The target is a MafI family immunity protein from Pantoea, or possibly one domain of it. The site in question spans helices and loops in the C-terminal half of its chain, and the binder is an antibody Fv.

Target sequence: MDINDEIREFGEGLKDRLEPSLVDFALGYLGFSENVVAFETLCDHIADHDVVISKGEYTQVLKIVNDLGLEIDSRYTYINPEK

Starting design: VH: DVQLQESGPSLVKPSQTLSLTCSVTGDSITEDPWSWIRKFPGNRLEYMGFVRKGGKTFYNPSLKSRISITRDTSKNQYYLDLNSVTTEDTATYYCANLQKGYWGQGTLVTVSA VL: DIVLTQSPATLSVTPGNSVSLSCRASQSVEVLLHWYQQKSHESPRLLIKYAKQLMSGIPSRFSGSGSGTDFTLSINSVETEDFGMYFCQQLFEKPFTFGGGTKLEIK

Computed backbone of the complex, before any changes:
Amino acid sequence: MDINDEIREFGEGLKDRLEPSLVDFALGYLGFSENVVAFETLCDHIADHDVVISKGEYTQVLKIVNDLGLEIDSRYTYINPEK
Amino acid sequence: DVQLQESGPSLVKPSQTLSLTCSVTGDSITEDPWSWIRKFPGNRLEYMGFVRKGGKTFYNPSLKSRISITRDTSKNQYYLDLNSVTTEDTATYYCANLQKGYWGQGTLVTVSA
Amino acid sequence: DIVLTQSPATLSVTPGNSVSLSCRASQSVEVLLHWYQQKSHESPRLLIKYAKQLMSGIPSRFSGSGSGTDFTLSINSVETEDFGMYFCQQLFEKPFTFGGGTKLEIK
């Protein structure tokens, strides 16, 4: 619903595969009204730590990209699901 | 302007390793995924794999242990090695950046005794 | 792998008429579908990215539509330079598979 809630929900769902402190660091940007930075940091962590995400999680990524007015770029192509 | 150019042998014997270079000018290969794609006779395109930031790779499972994609960021080049080739590997090979829509001109590699 | 089925395999058209090319995915790829044109002896040319976004330098007679599993490339008033092969590609799930292509030829 709210874009910050969307980003938080996505980030919290990663804590079983990504060190919770890395997730909390990224989500901390929401407290500074830096929702683009928060989301981009989460995506960078996914790529840097070889986190595998589900098709449902990738759908969340695409929705957040759209809601933030971002373009789909190479940052997001790193984290798309594999077969 | 960004340009990609494939180079390497046009004829390779069965059981040998097919080795190609993609030279990129006008953009750095460091950050994006950079891909290899091939087109078989009969117009069938096959996605082969990519190399991305950190030298990390993805390989199409159809190619399994036969494929290796590497890069040299100091030369702004990335490479394809396909080992144990057969005549079924005869194709036009392309390097590409799919996000930005950049493709090389393609190079035909024929695998023949 | 996600299978992309393009139809028709061959489409014959008189220049000036309009056509639509179909690409159907075996599962949802959201909007992560590219359309390419490939003329003889040339590399693929990206026409449309992400289902609907016309690439810079591509004539406005080209347009894309669809999401999920059913996608269409439309060409209004086909010109002689438009004849060649057209491919779709999905970028939702690795490996990023291609359709079998549609050949657009003069009637």

Numbering is sequential along each chain. Binder residues carry VH or VL, and unprefixed residues belong to the target. Initially, VH lies against A47, D50 and the stretch from I72 to Y78, while VL mainly covers the helical face of K55, Y58, T59 and L62 and the tail from N80 to K83.

All structures and effects come from comparing predicted interfaces, and none is measured. Each candidate is built on the incumbent, the best design so far, and judged against it.

## Candidate 1: CDR-L3

VL F92I+E93Q is computed to be strongly unfavorable. In the incumbent, VL F92 rests against K55, Y58 and L62, while VL E93 forms a salt bridge with K55 and lies along E82 and K83. The swaps remove an aromatic ring and a charge together, and the complex cannot be modelled reliably. The starting design stays.

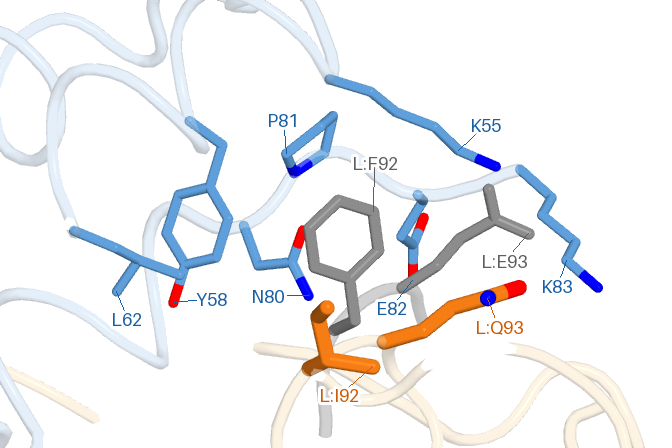
VL F92I+E93Q beside K55, Y58, L62 and N80 to K83, with old side chains gray, new ones orange and target residues blue. Throughout, dashed lines are the polar contacts of just the one model drawn; the text goes by what most predictions agree on, which may be fewer bonds.

## Candidate 2: CDR-H1, H3 and L2

VH P33V+Q99N with VL Y50W is computed to be favorable. VH V33 keeps the proline's contact with Y78. The shorter amide of VH N99 leaves I72 and D73 to hydrogen-bond with T77, and VL W50 takes over the bond to the I72 backbone while touching both I72 and T77. This closer fit plausibly outweighs losing the VH D32 bond to S74 and the VH R52 salt bridge with D50. All three swaps carry forward.

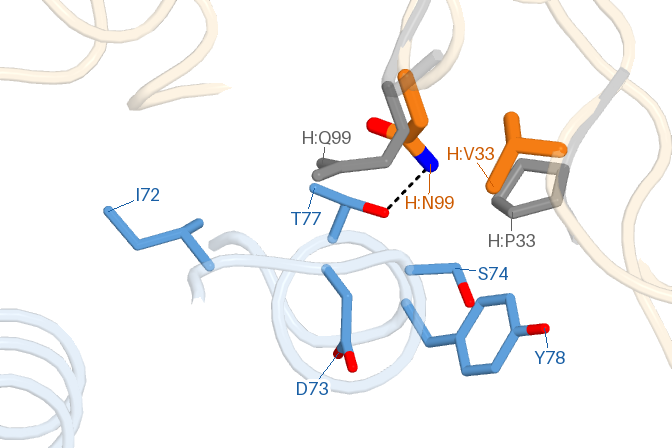
VH Q99N+P33V with I72, D73, S74, T77 and Y78.

## Candidate 3: CDR-H2, L1 and L3

The combination of VH R52K and VL L32I+F96M is also computed to be favorable. VH K52 only grazes A47, where arginine bonded to the backbone and reached Y78, and VL I32 keeps L62 but releases Y58. The flexible VL M96 meets Y78, whereas phenylalanine met N80. VH F50 also settles against Y78 as other contacts there lapse, and VH D32 regains S74. Repacking around Y78 may help, though these mixed changes offer no clear explanation. The candidate becomes the incumbent.

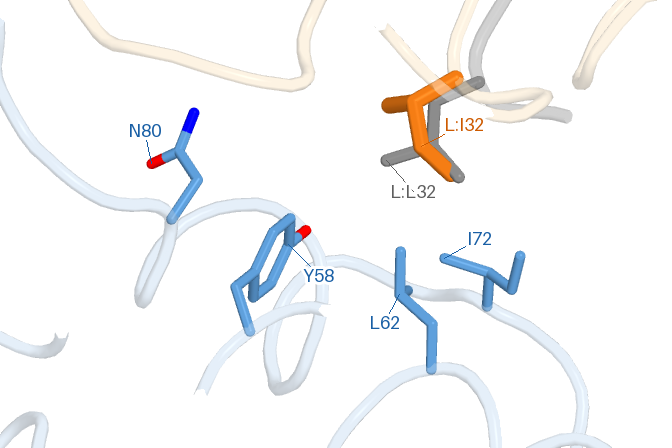
VL L32I with Y58, L62, I72 and N80.

## Candidate 4: CDR-H2, H3 and L3

For VH F50Y+N99G with VL F92Y, the effect is computed to be unfavorable. VH Y50 still meets Y78, but glycine at VH 99 gives up the contact with D73. VL Y92 retains K55 and Y58 and loses L62, perhaps because a hydroxyl sits poorly near that leucine. None of the swaps is kept.

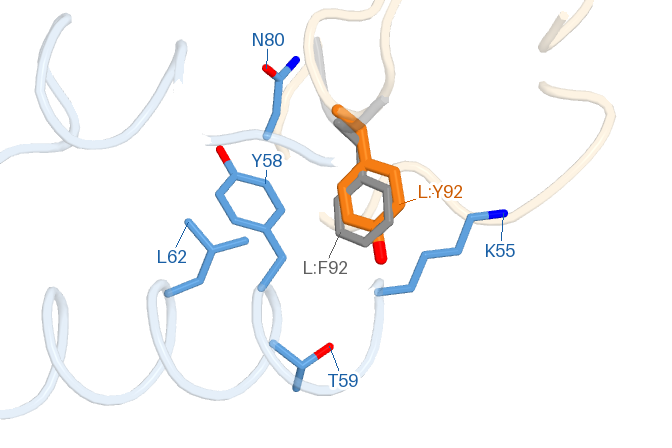
VL F92Y with K55, Y58, T59, L62 and N80.

## Candidate 5: CDR-H2 and L3

VH G54K with VL E93M is computed to be favorable. Glycine had no lasting contact, whereas VH K54 forms a salt bridge with D48, taking over that residue from VH K56. VL M93 gives up the salt bridge with K55 but lays its long side chain against K55, P81, E82 and K83. VH N99 also bonds to T77 and the I72 backbone. Both added charge pairing and broader packing could contribute, and both swaps enter the incumbent.

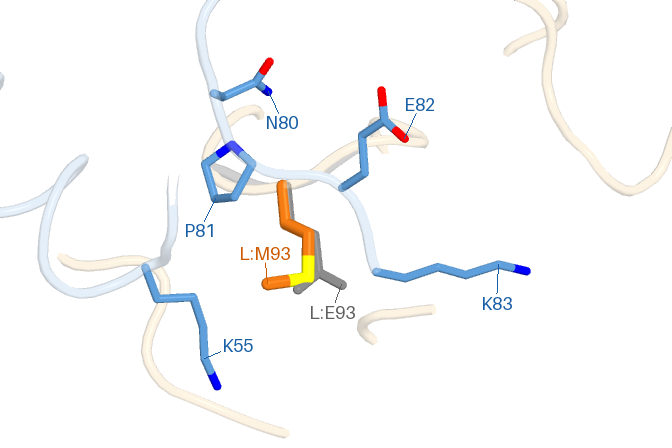
VL E93M with K55 and N80 to K83.

## Candidate 6: CDR-H2 and L1

Combining VH K54L+F58S with VL E30L is computed to be very unfavorable. VH L54 touches D48 but cannot pair with its charge, and VH S58 loses a marginal contact with E82. VL L30 cannot reproduce the glutamate's hydrogen bond to T59. The grip of CDR-L3 on E82 and K83 also loosens. Lost polar pairings are a likely cause, and the incumbent stands.

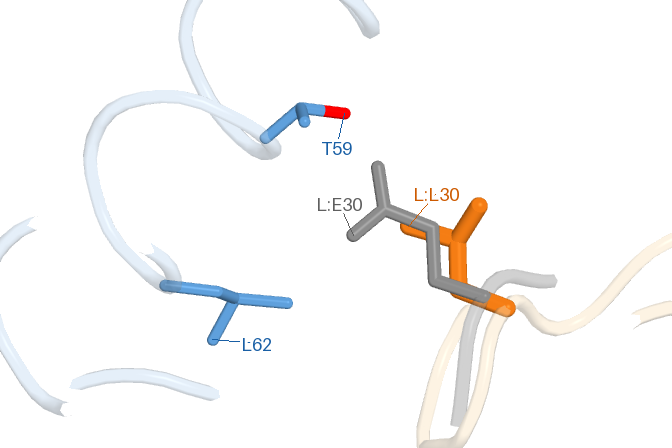
VL E30L with T59 and L62.

## Candidate 7: CDR-H1 and L1

VH V33P with VL E30L is computed to be markedly unfavorable and is discarded. Valine lay against S74 and Y78, and glutamate bonded to T59. No dependable structure emerges for their replacements. The starting design accommodated this proline, which casts some suspicion on VL L30, although the surroundings have since changed.

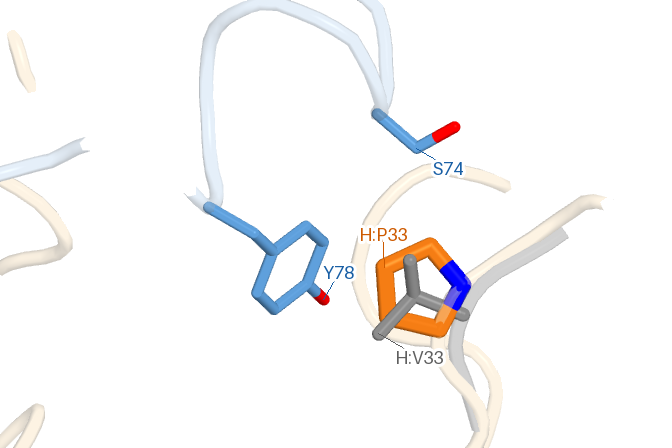
VH V33P with S74 and Y78, the candidate laid onto the incumbent's pose.

## Candidate 8: CDR-H3, L1 and L3

A large unfavorable effect is computed for VH L98F with VL I32L+F92G. None of the new residues holds a lasting contact, so the packing on K55, Y58 and L62 disappears, along with a faint touch on Y78. The binder shifts, and VH N99 loses its bond to I72. Stripping the ring from VL 92 may leave this helix without an anchor. The incumbent is retained.

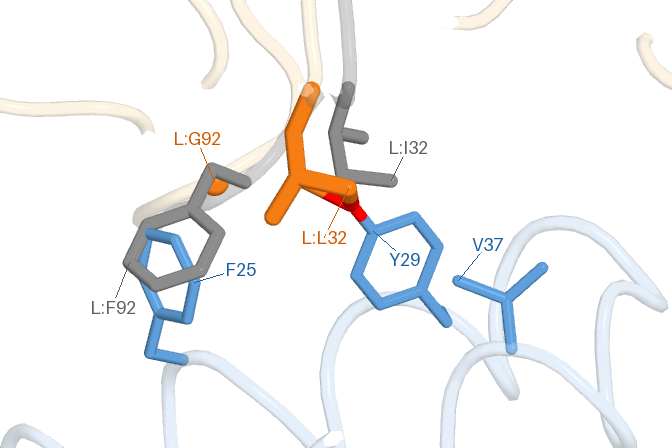
VL F92G+I32L with F25, Y29 and V37, the incumbent laid onto the candidate's pose.

## Candidate 9: CDR-L1 and L2

VL Q27E+W50I is computed to be about neutral. VL E27 turns a hydrogen bond with K55 into a salt bridge, and VL I50 meets I72 as tryptophan did. VH N99 trades its bonds to I72 and T77 for one to the S74 backbone. The gains and losses appear to balance, and neither swap is adopted.

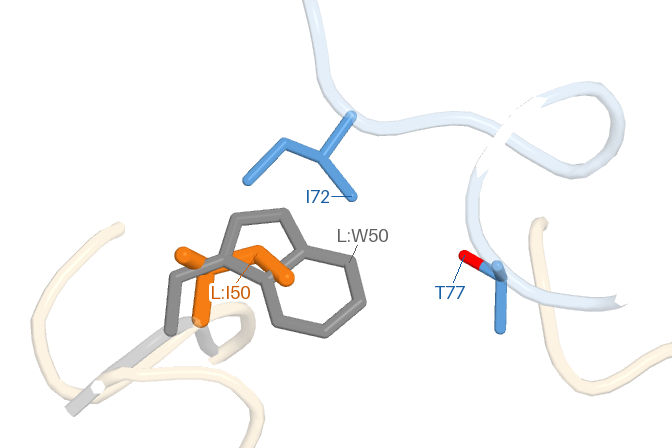
VL W50I with I72 and T77.

## Candidate 10: CDR-H1 and H2

With VH V33Y+F58Y, the computed effect is essentially nil. VH Y33 contacts S74 and Y78 just as valine does, and VH Y58 remains at the fringe of E82, while VH K56 loses some packing on D50. There seems to be room for the larger side chains but no new partner for them, so the incumbent remains.

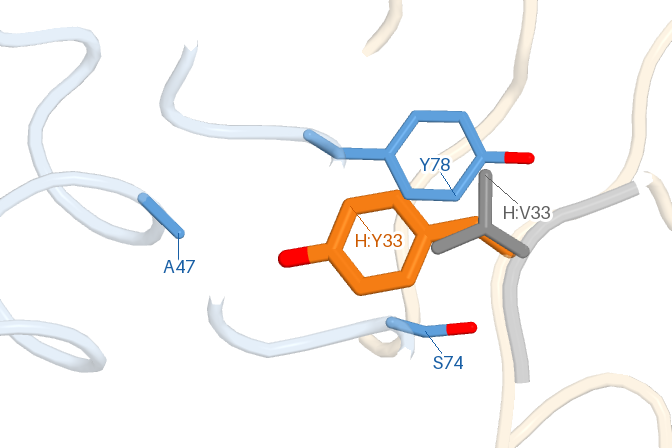
VH V33Y with A47, S74 and Y78.

## Candidate 11: CDR-H2, H3 and L3

VH F50D+N99A with VL M93S is computed to be highly unfavorable and is set aside. The swaps put a charge where a ring met Y78, remove the amide that bonded to I72 and T77, and shorten the side chain that bridged K55 and the tail. The prediction settles on no credible arrangement, so the loss cannot be apportioned.

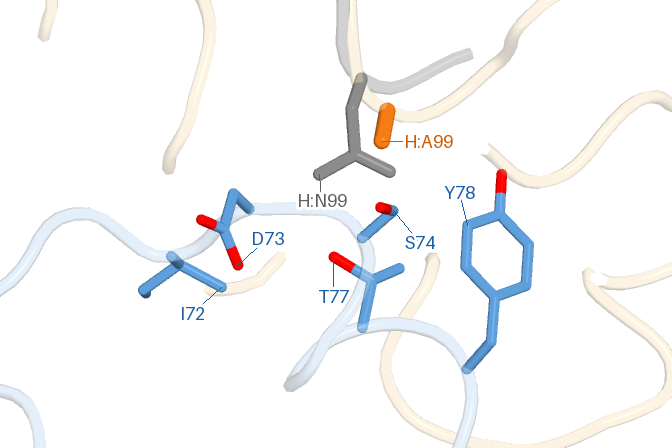
VH N99A with I72, D73, S74, T77 and Y78, the candidate laid onto the incumbent's pose.

## Candidate 12: CDR-H1 and L3

Restoring three starting residues, through VH V33P and VL M93E+M96F, is computed to be sharply unfavorable. VH P33 loses S74. VL E93 recovers the K55 salt bridge but leaves P81, and VL F96 reaches both Y78 and N80. Farther away, the VH K52 salt bridge with D50 and the VH N99 bond to I72 disappear, suggesting that these positions influence how VH sits. The incumbent keeps its place.

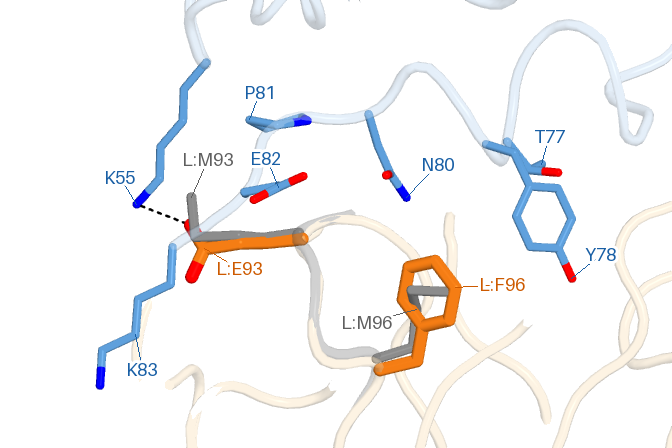
VL M93E+M96F with K55, T77, Y78 and N80 to K83.

## Candidate 13: CDR-H3 and L3

VH L98W with VL K94Q is computed to be strongly unfavorable, and no trustworthy complex results. VH L98 only brushes Y78, but VL K94 bonds to Y78 and N80, lies against E82, and pairs its backbone with P81 and K83. Glutamine may disturb this network, or tryptophan may crowd the interface. Both are dropped.

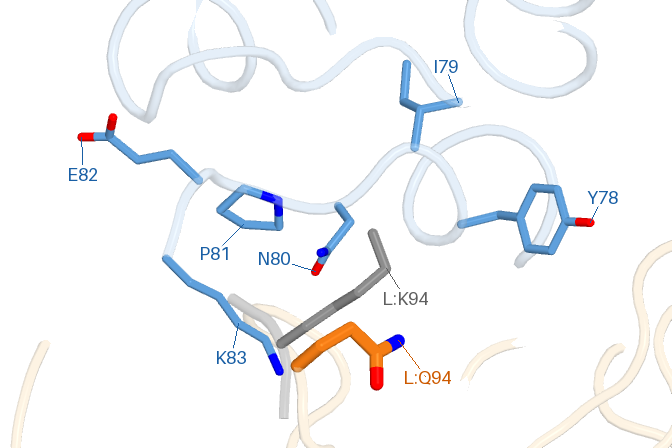
VL K94Q with the stretch from Y78 to K83.

## Candidate 14: CDR-H1, H2 and L3

The set VH V33F+K56H with VL F92T is computed to be very unfavorable and is not kept. The binder cannot be placed with any certainty. Tyrosine was tolerated at VH 33, so the other swaps are likelier causes. Mostly uncharged histidine replaces a lysine that engaged D50 and the D48 backbone, and threonine is probably too small to span K55, Y58 and L62.

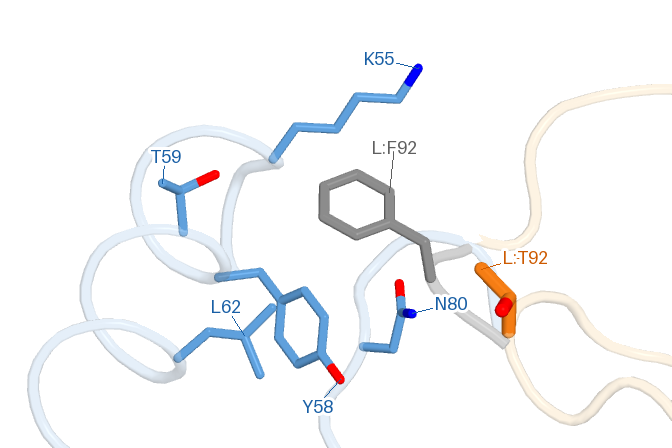
VL F92T with K55, Y58, T59, L62 and N80.

## Candidate 15: CDR-H2 and H3

VH F50S+L98A is computed to be unfavorable by a wide margin. VH S50 scarcely reaches Y78, which phenylalanine packed against, and VH A98 is as peripheral as leucine was. VL K49 gains a salt bridge with E71, but VH K52 loses its bond to A47 and VL K94 its bond to K83. Shrinking both side chains probably leaves Y78 poorly supported, and the incumbent is unchanged.

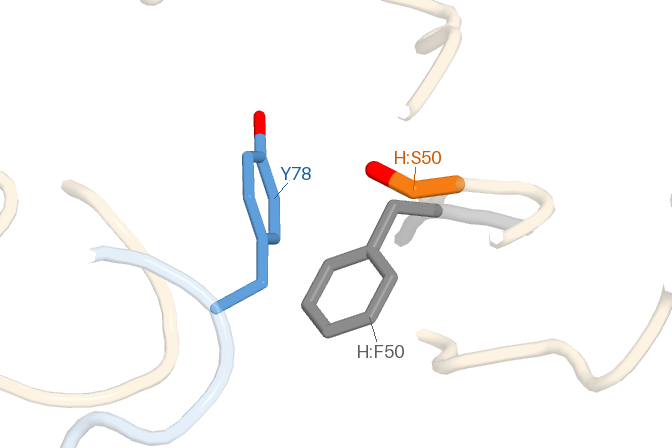
VH F50S with Y78.

## The resulting design

Candidate 5 is the best overall, carrying VH P33V+R52K+G54K+Q99N and VL L32I+Y50W+E93M+F96M. Its interface is confidently predicted and is computed to be far more favorable than the starting one.

Final design: VH: DVQLQESGPSLVKPSQTLSLTCSVTGDSITEDVWSWIRKFPGNRLEYMGFVKKKGKTFYNPSLKSRISITRDTSKNQYYLDLNSVTTEDTATYYCANLNKGYWGQGTLVTVSA VL: DIVLTQSPATLSVTPGNSVSLSCRASQSVEVILHWYQQKSHESPRLLIKWAKQLMSGIPSRFSGSGSGTDFTLSINSVETEDFGMYFCQQLFMKPMTFGGGTKLEIK

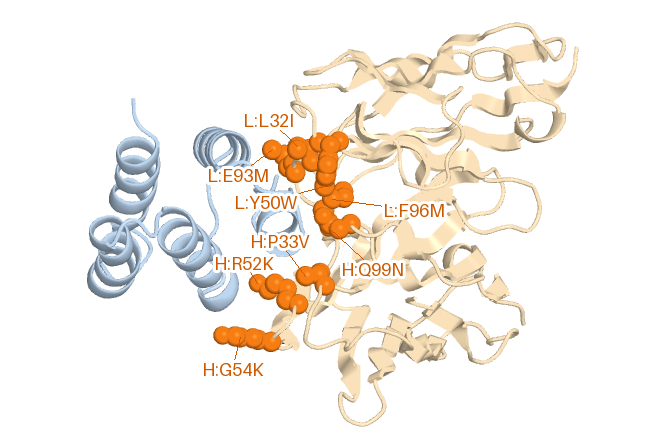
The final complex, with the target pale blue, the binder pale orange and side chains differing from the start as orange spheres.

Since no swap is tested alone, the preferences that follow are inferences. The predictions favor nonpolar packing around Y78, from VH V33, VH F50 and VL M96, and lysines at VH 52, 54 and 56 facing the acidic D48 and D50. They favor phenylalanine at VL 92 across K55, Y58 and L62, with a hydrogen-bonding glutamate at VL 30 for T59. Along the tail they favor methionine at VL 93 and lysine at VL 94, and near I72 and T77 a short amide at VH 99.

VL 27, VL 50 and VH 58 appear to tolerate some variation, and VH 33 accepts tyrosine. The changes to avoid are those that recur in unfavorable candidates: replacing VL F92, VH F50 or VH L98, truncating VH N99, neutralizing the CDR-H2 lysines, placing leucine at VL 30, or returning proline to VH 33.